User: What is the starting design, and how does it sit on its target?

Advisor: It is a 75-residue minibinder against the plasmid-encoded LacX protein from Lactobacillaceae.

Target sequence: MIKLTNDYLTVLINPLGAELTSVKSSDTEYIWTADKQYWGRHAPILFPIVGRLKDDRYKYAGNTYQMTQHGFARDNEFEVESQTNSDVTLSLTASANTLINYPFSFKLTVKYELQDHELNVSMTVTNLDNQEMIFQLGAHPGFNVPFNPYEGGFEDYHIQLLRKRITLRYL

Starting binder sequence: MTIVIDEGDKRIFARLTPIKDKDNPNLLYLFLKVAVAPRDAPPGSPKPIFLKGGNTLKLTLKITFSKDGVSASVN

Predicted complex (target, then binder):
Amino acid sequence: MIKLTNDYLTVLINPLGAELTSVKSSDTEYIWTADKQYWGRHAPILFPIVGRLKDDRYKYAGNTYQMTQHGFARDNEFEVESQTNSDVTLSLTASANTLINYPFSFKLTVKYELQDHELNVSMTVTNLDNQEMIFQLGAHPGFNVPFNPYEGGFEDYHIQLLRKRITLRYL
Amino acid sequence: MTIVIDEGDKRIFARLTPIKDKDNPNLLYLFLKVAVAPRDAPPGSPKPIFLKGGNTLKLTLKITFSKDGVSASVN
Repeated sequence: MIKLTNDYLTVLINPLGAELTSVKSSDTEYIWTADKQYWGRHAPILFPIVGRLKDDRYKYAGNTYQMTQHGFARDNEFEVESQTNSDVTLSLTASANTLINYPFSFKLTVKYELQDHELNVSMTVTNLDNQEMIFQLGAHPGFNVPFNPYEGGFEDYHIQLLRKRITLRYL
Repeated sequence: MTIVIDEGDKRIFARLTPIKDKDNPNLLYLFLKVAVAPRDAPPGSPKPIFLKGGNTLKLTLKITFSKDGVSASVN
């Protein structure tokens, strides 16, 4: 388990799936505990598909391939390329096993960077092949609600979404 | 919420959707899905990403943690 820390937060990341598993401030755990009664993951990275294909398969270039819900990245061990106390870079590169069901030479790089009260999750997909690569990319972090519940229910805790450039037409 | 990021001749769409778990009121998801289209394409254009050989796509999800909640943005 990889640990990042600063004056405000302690962060845990599992190299299996490059998965964020914990973000703590004092005694508050923000990340869902992966209770299998409800949902057995914390915050998976989704690649090379998001969602589920009909019959868990697809066709490409005359061949039929198997691909389970949300792709294989969340179930594969990432290599740790670099780490400091406040950031880590992990990568998954195509292998004999991934090429069986996804015939593209890819590199998926995930960087976690901790700054003050912020965690930056950078996802980089590189096509190492000479052919066009087809994929979907996503993330699915789960959060405890309410965090630090004291007298309240859902109304005492919420997720705020901040826009960066263009967002005002969505509700 | 959909965030649009223009990158050269391409337009990156990042949809962030908060979702309450159907069975557990203490579990809330933030679902990020990324799509790419030509820069002049309307919103809601093609879903899978087509990435030319040797090219790279990068996206950063920023999550902010406070006593009042969790905030998120994409760039």

The binder's third strand pairs backbone to backbone with the target from Leu137 to Phe143, and its fourth does so from His117 to Asn127. The loop between them lies against target Glu132 to Phe135. All structures and outcomes here are a model's predictions, plausible but not measured.

User: Binder Leu28 makes a backbone hydrogen bond with target Phe143. With Leu28 to Ile, would the complex be more or less stable?

Advisor: About equally stable, the model predicts, so the starting design remains the parent, the best so far. Ile keeps the bond and adds contact with target Val145 and Ile159, to no clear benefit.

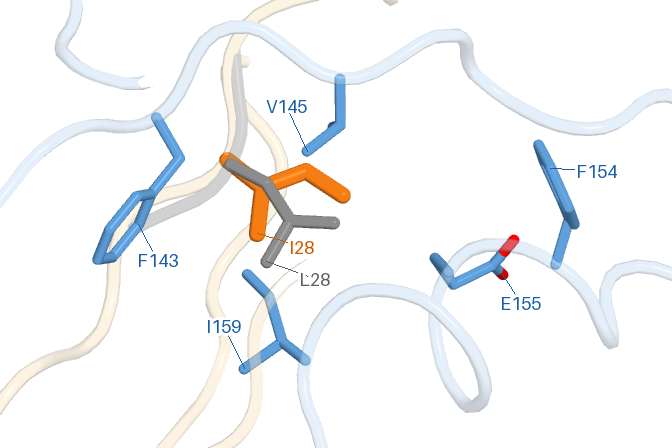
Leu28 to Ile near target Phe143, Val145 and Ile159, with the old side chain gray, the new one orange and target residues blue. Throughout, dashed lines are the polar contacts of just the one model drawn; the discussion ignores those that don't recur across predictions.

User: Binder Asp68 has no lasting contact with the target. How does Asp68 to Lys compare with the parent in affinity?

Advisor: It is predicted to match closely, and is not kept. Lys only grazes target Glu155 to His158, probably too loosely for its charge to matter.

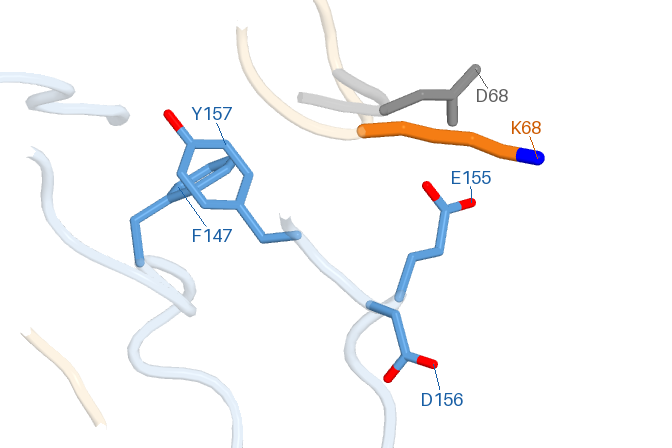
Asp68 to Lys near target Glu155, Asp156 and Tyr157.

User: Binder Lys22 makes no regular contact, Leu28 bonds to target Phe143, and Tyr29 rests on target Trp39 and His140. Would Lys22 to Pro, Leu28 to Ile and Tyr29 to Asp destabilise the complex?

Advisor: No, stability likely stays the same, and the parent stands. Pro22 stays clear, while Ile28 reaches target Val145 and Tyr157 to Ile159. Asp29 gives up Trp39 but hydrogen-bonds to His140, so gains and losses may cancel.

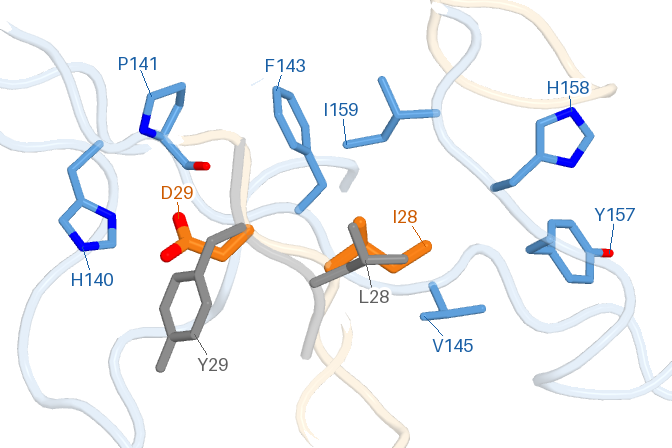
Leu28 to Ile and Tyr29 to Asp near target His140, Phe143, Val145 and Ile159.

User: Binder Lys47 sits free of the target, Leu57 pairs with target Val125, and Thr64 touches target Glu118. Do Lys47 to Pro, Leu57 to Tyr and Thr64 to Ser improve, impair or maintain binding?

Advisor: They likely impair it, so the mutant is dropped. Pro47 remains free, Tyr57 keeps the pairing, Ser64 hydrogen-bonds to Glu118, and the binder shifts position. These contacts do not explain the decline.

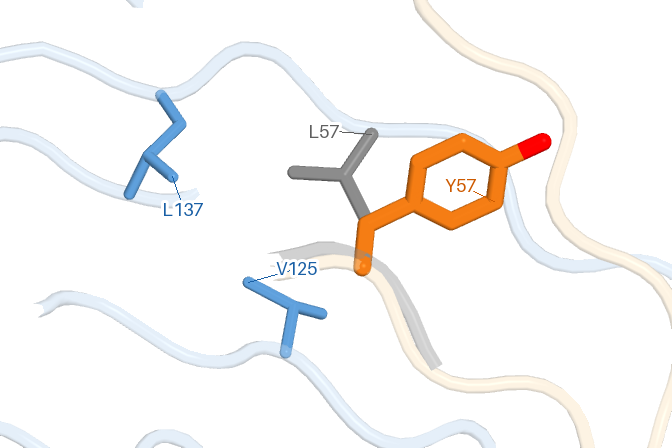
Leu57 to Tyr near target Val125 and Leu137.

User: Binder Phe50 lies on target Glu132 and Ile134, Asn55 pairs with target Asn127, and Lys62 touches target Asn120 and forms a salt bridge with Glu118. True or false: Phe50 to Lys, Asn55 to Glu and Lys62 to Gly change binding very little.

Advisor: False; predicted binding improves, and this mutant becomes the parent. Lys50 touches Glu132, Glu55 keeps the pairing, and Gly62 loses the salt bridge. The binder settles differently, bringing its Met1 and Ile3 against target Lys164 to Ile166. That repositioning may help, as may a positive charge near Glu132, but no replacement can be credited alone.

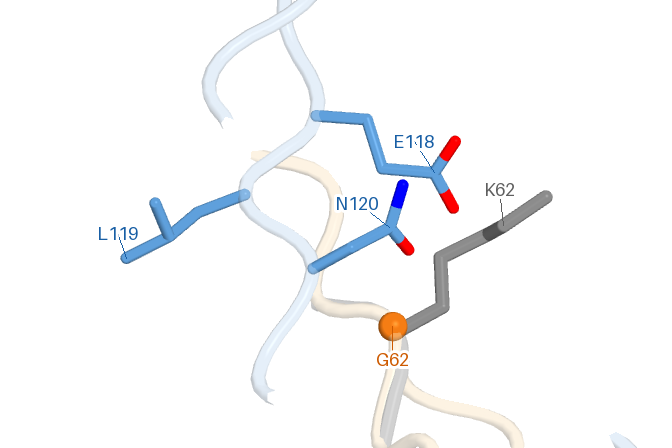
Lys62 to Gly near target Glu118, Leu119 and Asn120.

User: In this parent, Pro18 contacts target Ile159 and Ile166, Lys20 touches target Phe154, and Ala72 pairs with Ile166. Is the mutant with Pro18 to Gly, Lys20 to Arg and Ala72 to Leu a stronger binder?

Advisor: No, it is predicted to be weaker and is set aside. Gly18 loses its contacts, Arg20 still meets Phe154, and Leu72 touches Ile159 while pairing with target Gln160 and Leu162 instead. The binder moves, and its Met1 and Leu16 leave Ile166. Disturbed packing there is a possible cause.

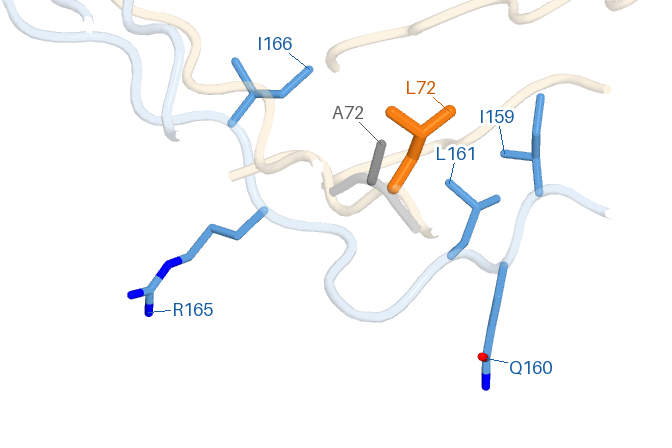
Ala72 to Leu near target Ile159, Gln160 and Ile166.

User: Binder Phe31 nestles among target Leu46, Val50, His70 and His140. Binder Leu51 covers target Val125 and Phe135, and Leu57 also touches Phe135. Would Phe31 to Tyr, Leu51 to Arg and Leu57 to Glu make the complex more or less stable?

Advisor: Less stable in the model, so the parent stays. Tyr31 keeps the same neighbours and the backbone bonds survive, but Arg51 loses Val125. Both Arg51 and Glu57 put charged side chains against Phe135, which plausibly suits that nonpolar patch poorly.

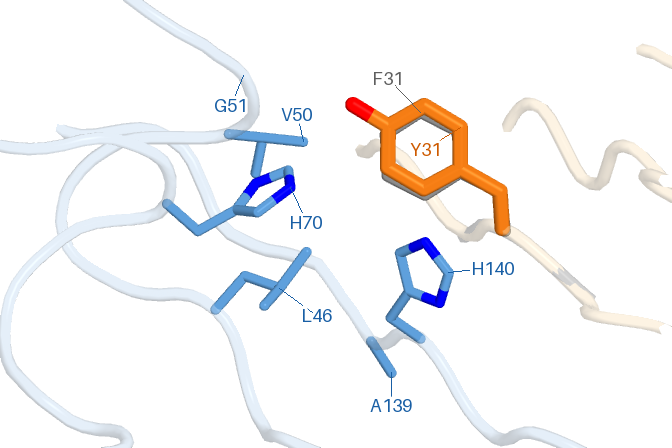
Phe31 to Tyr among target Leu46, Val50, His70 and His140.

User: Binder Lys33 leans on target Val50. How does Lys33 to Pro compare with the parent in affinity?

Advisor: It is predicted to fall short and is discarded. Pro hardly reaches Val50. It also lacks a backbone NH and restricts backbone angles, so it probably distorts the strand between binder Leu32 and Val34, both of which pair with the target.

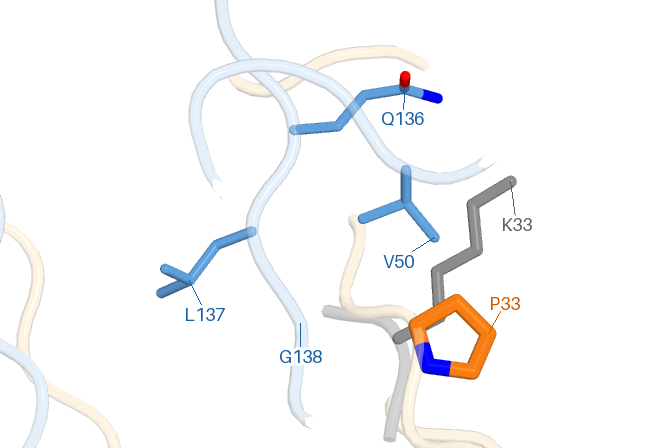
Lys33 to Pro near target Val50, Leu137 and Gly138.

User: Binder Ser66 hydrogen-bonds through its backbone to target Tyr30. Would Ser66 to Glu destabilise the complex?

Advisor: No, stability is likely unchanged, and the parent keeps Ser. Glu makes the same bond, which presumably depends little on the side chain.

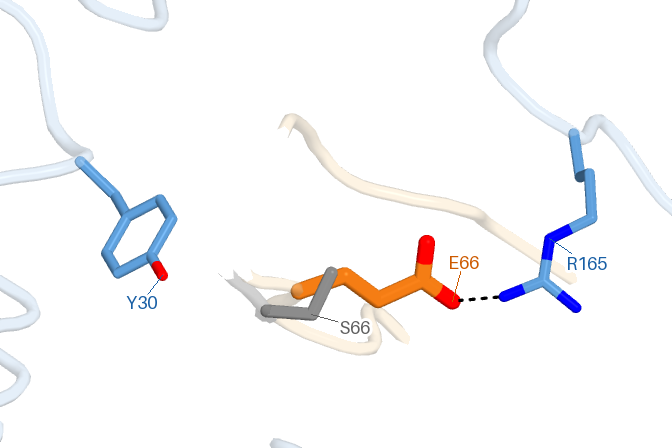
Ser66 to Glu near target Tyr30 and Arg165.

User: Binder Leu30 pairs with target Pro141 and touches Ile166, Phe31 occupies its pocket by target Leu46, and Lys50 meets target Glu132. Do Leu30 to Phe, Phe31 to Leu and Lys50 to Gln improve, impair or maintain binding?

Advisor: They likely impair it, and none is kept. Phe30 trades Ile166 for contacts with target His140, Pro141 and Phe143. Leu31 loses target Leu46 and His70, and Gln50 meets Glu132 without a charge. An underfilled pocket or the missing charge could be responsible.

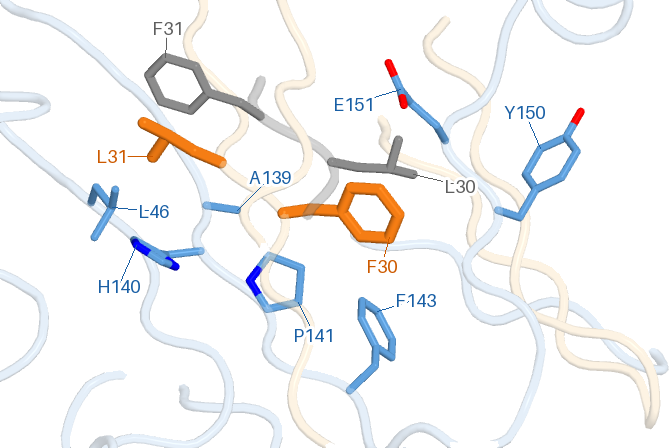
Leu30 to Phe and Phe31 to Leu near target Leu46, His140, Pro141 and Phe143.

User: Binder Lys20 touches target Phe154, Pro25 just brushes it, and Leu32 pairs with and rests on target Ala139. True or false: Lys20 to Tyr, Pro25 to Leu and Leu32 to Phe change binding very little.

Advisor: False; predicted binding deteriorates, so the parent remains. Tyr20 and Leu25 both contact Phe154, while binder Leu28 loses it. Phe32 adds target Met123 and Gly138. The larger side chains may crowd the interface, though the contacts leave the cause unclear.

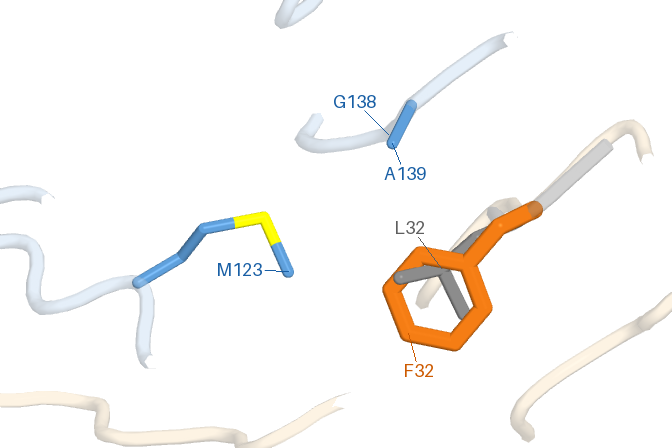
Leu32 to Phe near target Met123, Gly138 and Ala139.

User: Binder Leu16 touches target Ile166, Leu59 pairs with target Met123, and Ile63 pairs with target Leu119 and touches Phe143. Do Leu16 to Ile, Leu59 to Tyr and Ile63 to Val give a stronger binder?

Advisor: No, the prediction is a weaker one, which is not carried forward. Tyr59 adds packing against Met123, but Ile16 loses Ile166 and the shorter Val63 no longer reaches Phe143. Those nonpolar losses may outweigh the gain.

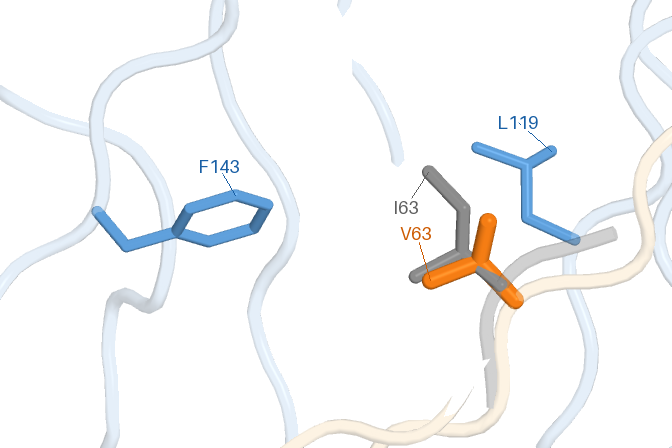
Ile63 to Val near target Leu119 and Phe143.

User: Binder Thr60 touches target Asn120 and hydrogen-bonds to Ser122, Gly69 makes only glancing contact, and Ser71 bonds to target Arg165 and touches Thr167. With Thr60 to Asn, Gly69 to Phe and Ser71 to Gln, would the complex be more or less stable?

Advisor: About equally stable by prediction, leaving the parent in place. Asn60 bonds to Asn120 instead, Gln71 bonds to Thr167, and Phe69 lies on target Lys164 and Arg165. The exchanged hydrogen bonds seem roughly equivalent.

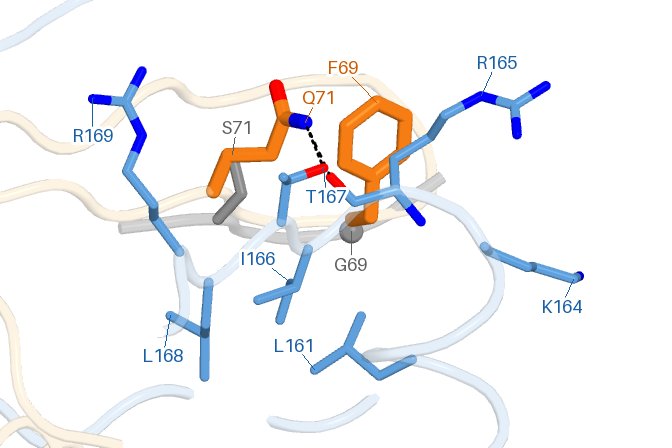
Ser71 to Gln and Gly69 to Phe near target Lys164, Arg165 and Thr167.

User: Binder Ile49 pairs with target Phe135 and presses against it. How does Ile49 to Ser compare with the parent in affinity?

Advisor: It is predicted to outperform the parent, and replaces it. Ser keeps both interactions. Binder Val36 now reaches Phe135, and binder Lys50 touches target Ile134 and forms a salt bridge with Glu132. The smaller side chain may let the loop settle closer.

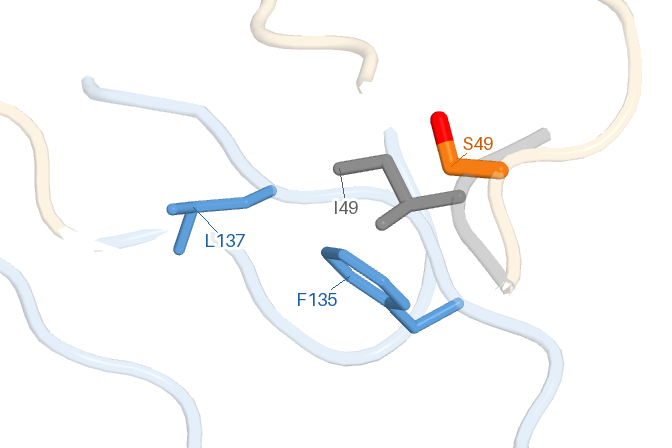
Ile49 to Ser near target Phe135 and Leu137.

User: In this parent, Ser66 still bonds through its backbone to target Tyr30. Would Ser66 to Glu destabilise the complex here?

Advisor: No, stability likely stays the same, and Ser is retained. The bond again survives, consistent with a tolerant position.

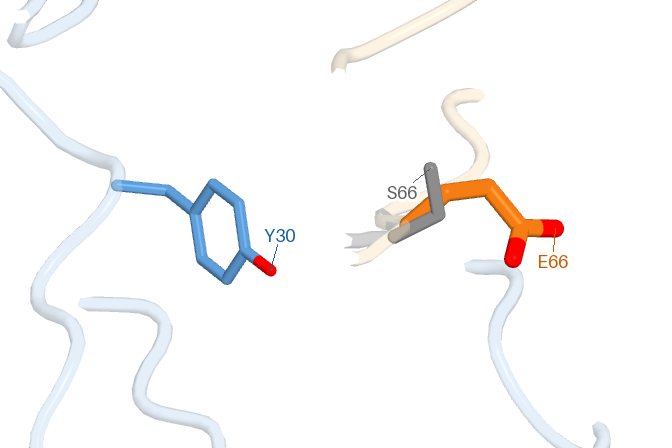
Ser66 to Glu beside target Tyr30.

User: Which design is best overall?

Advisor: The one carrying Ile49 to Ser, Phe50 to Lys, Asn55 to Glu and Lys62 to Gly. It is predicted to bind far better than the start, with a confidently modelled interface.

Final binder sequence: MTIVIDEGDKRIFARLTPIKDKDNPNLLYLFLKVAVAPRDAPPGSPKPSKLKGGETLKLTLGITFSKDGVSASVN

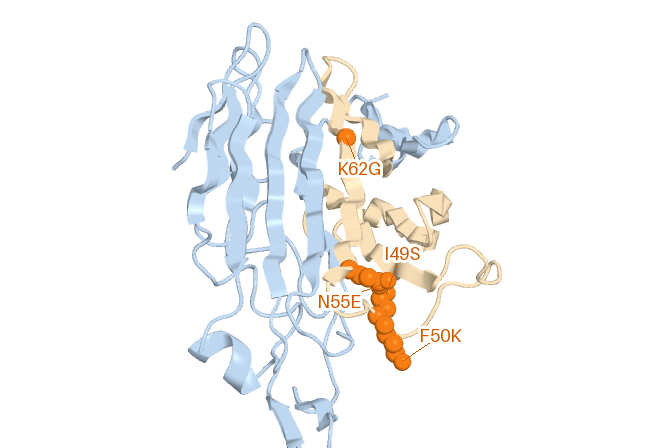
The final complex, with the target pale blue, the binder pale orange and side chains that differ from the start as orange spheres.

User: What does this target want from a binder?

Advisor: The predictions favor unbroken backbone pairing, with binder residues 28 to 34 along target Phe143 to Leu137, and 54 to 65 along target Asn127 to His117. In the binder's loop, they favor a small Ser49 by target Phe135 and a positive Lys50 by target Glu132.

They also favor keeping the binder's nonpolar contacts: Phe31 by target Leu46 and Val50, Leu32 on target Ala139, Leu51 and Leu57 on target Phe135, and Ile63 on target Phe143. That evidence comes from combined replacements, so each position's share is uncertain. Binder positions 28, 66 and 68 accept the alternatives tried, and the salt bridge from position 62 appears dispensable.

The predictions argue against proline at binder position 33 and, more tentatively, against charges at 51 and 57, smaller side chains at 31 and 63, and extra bulk at 32.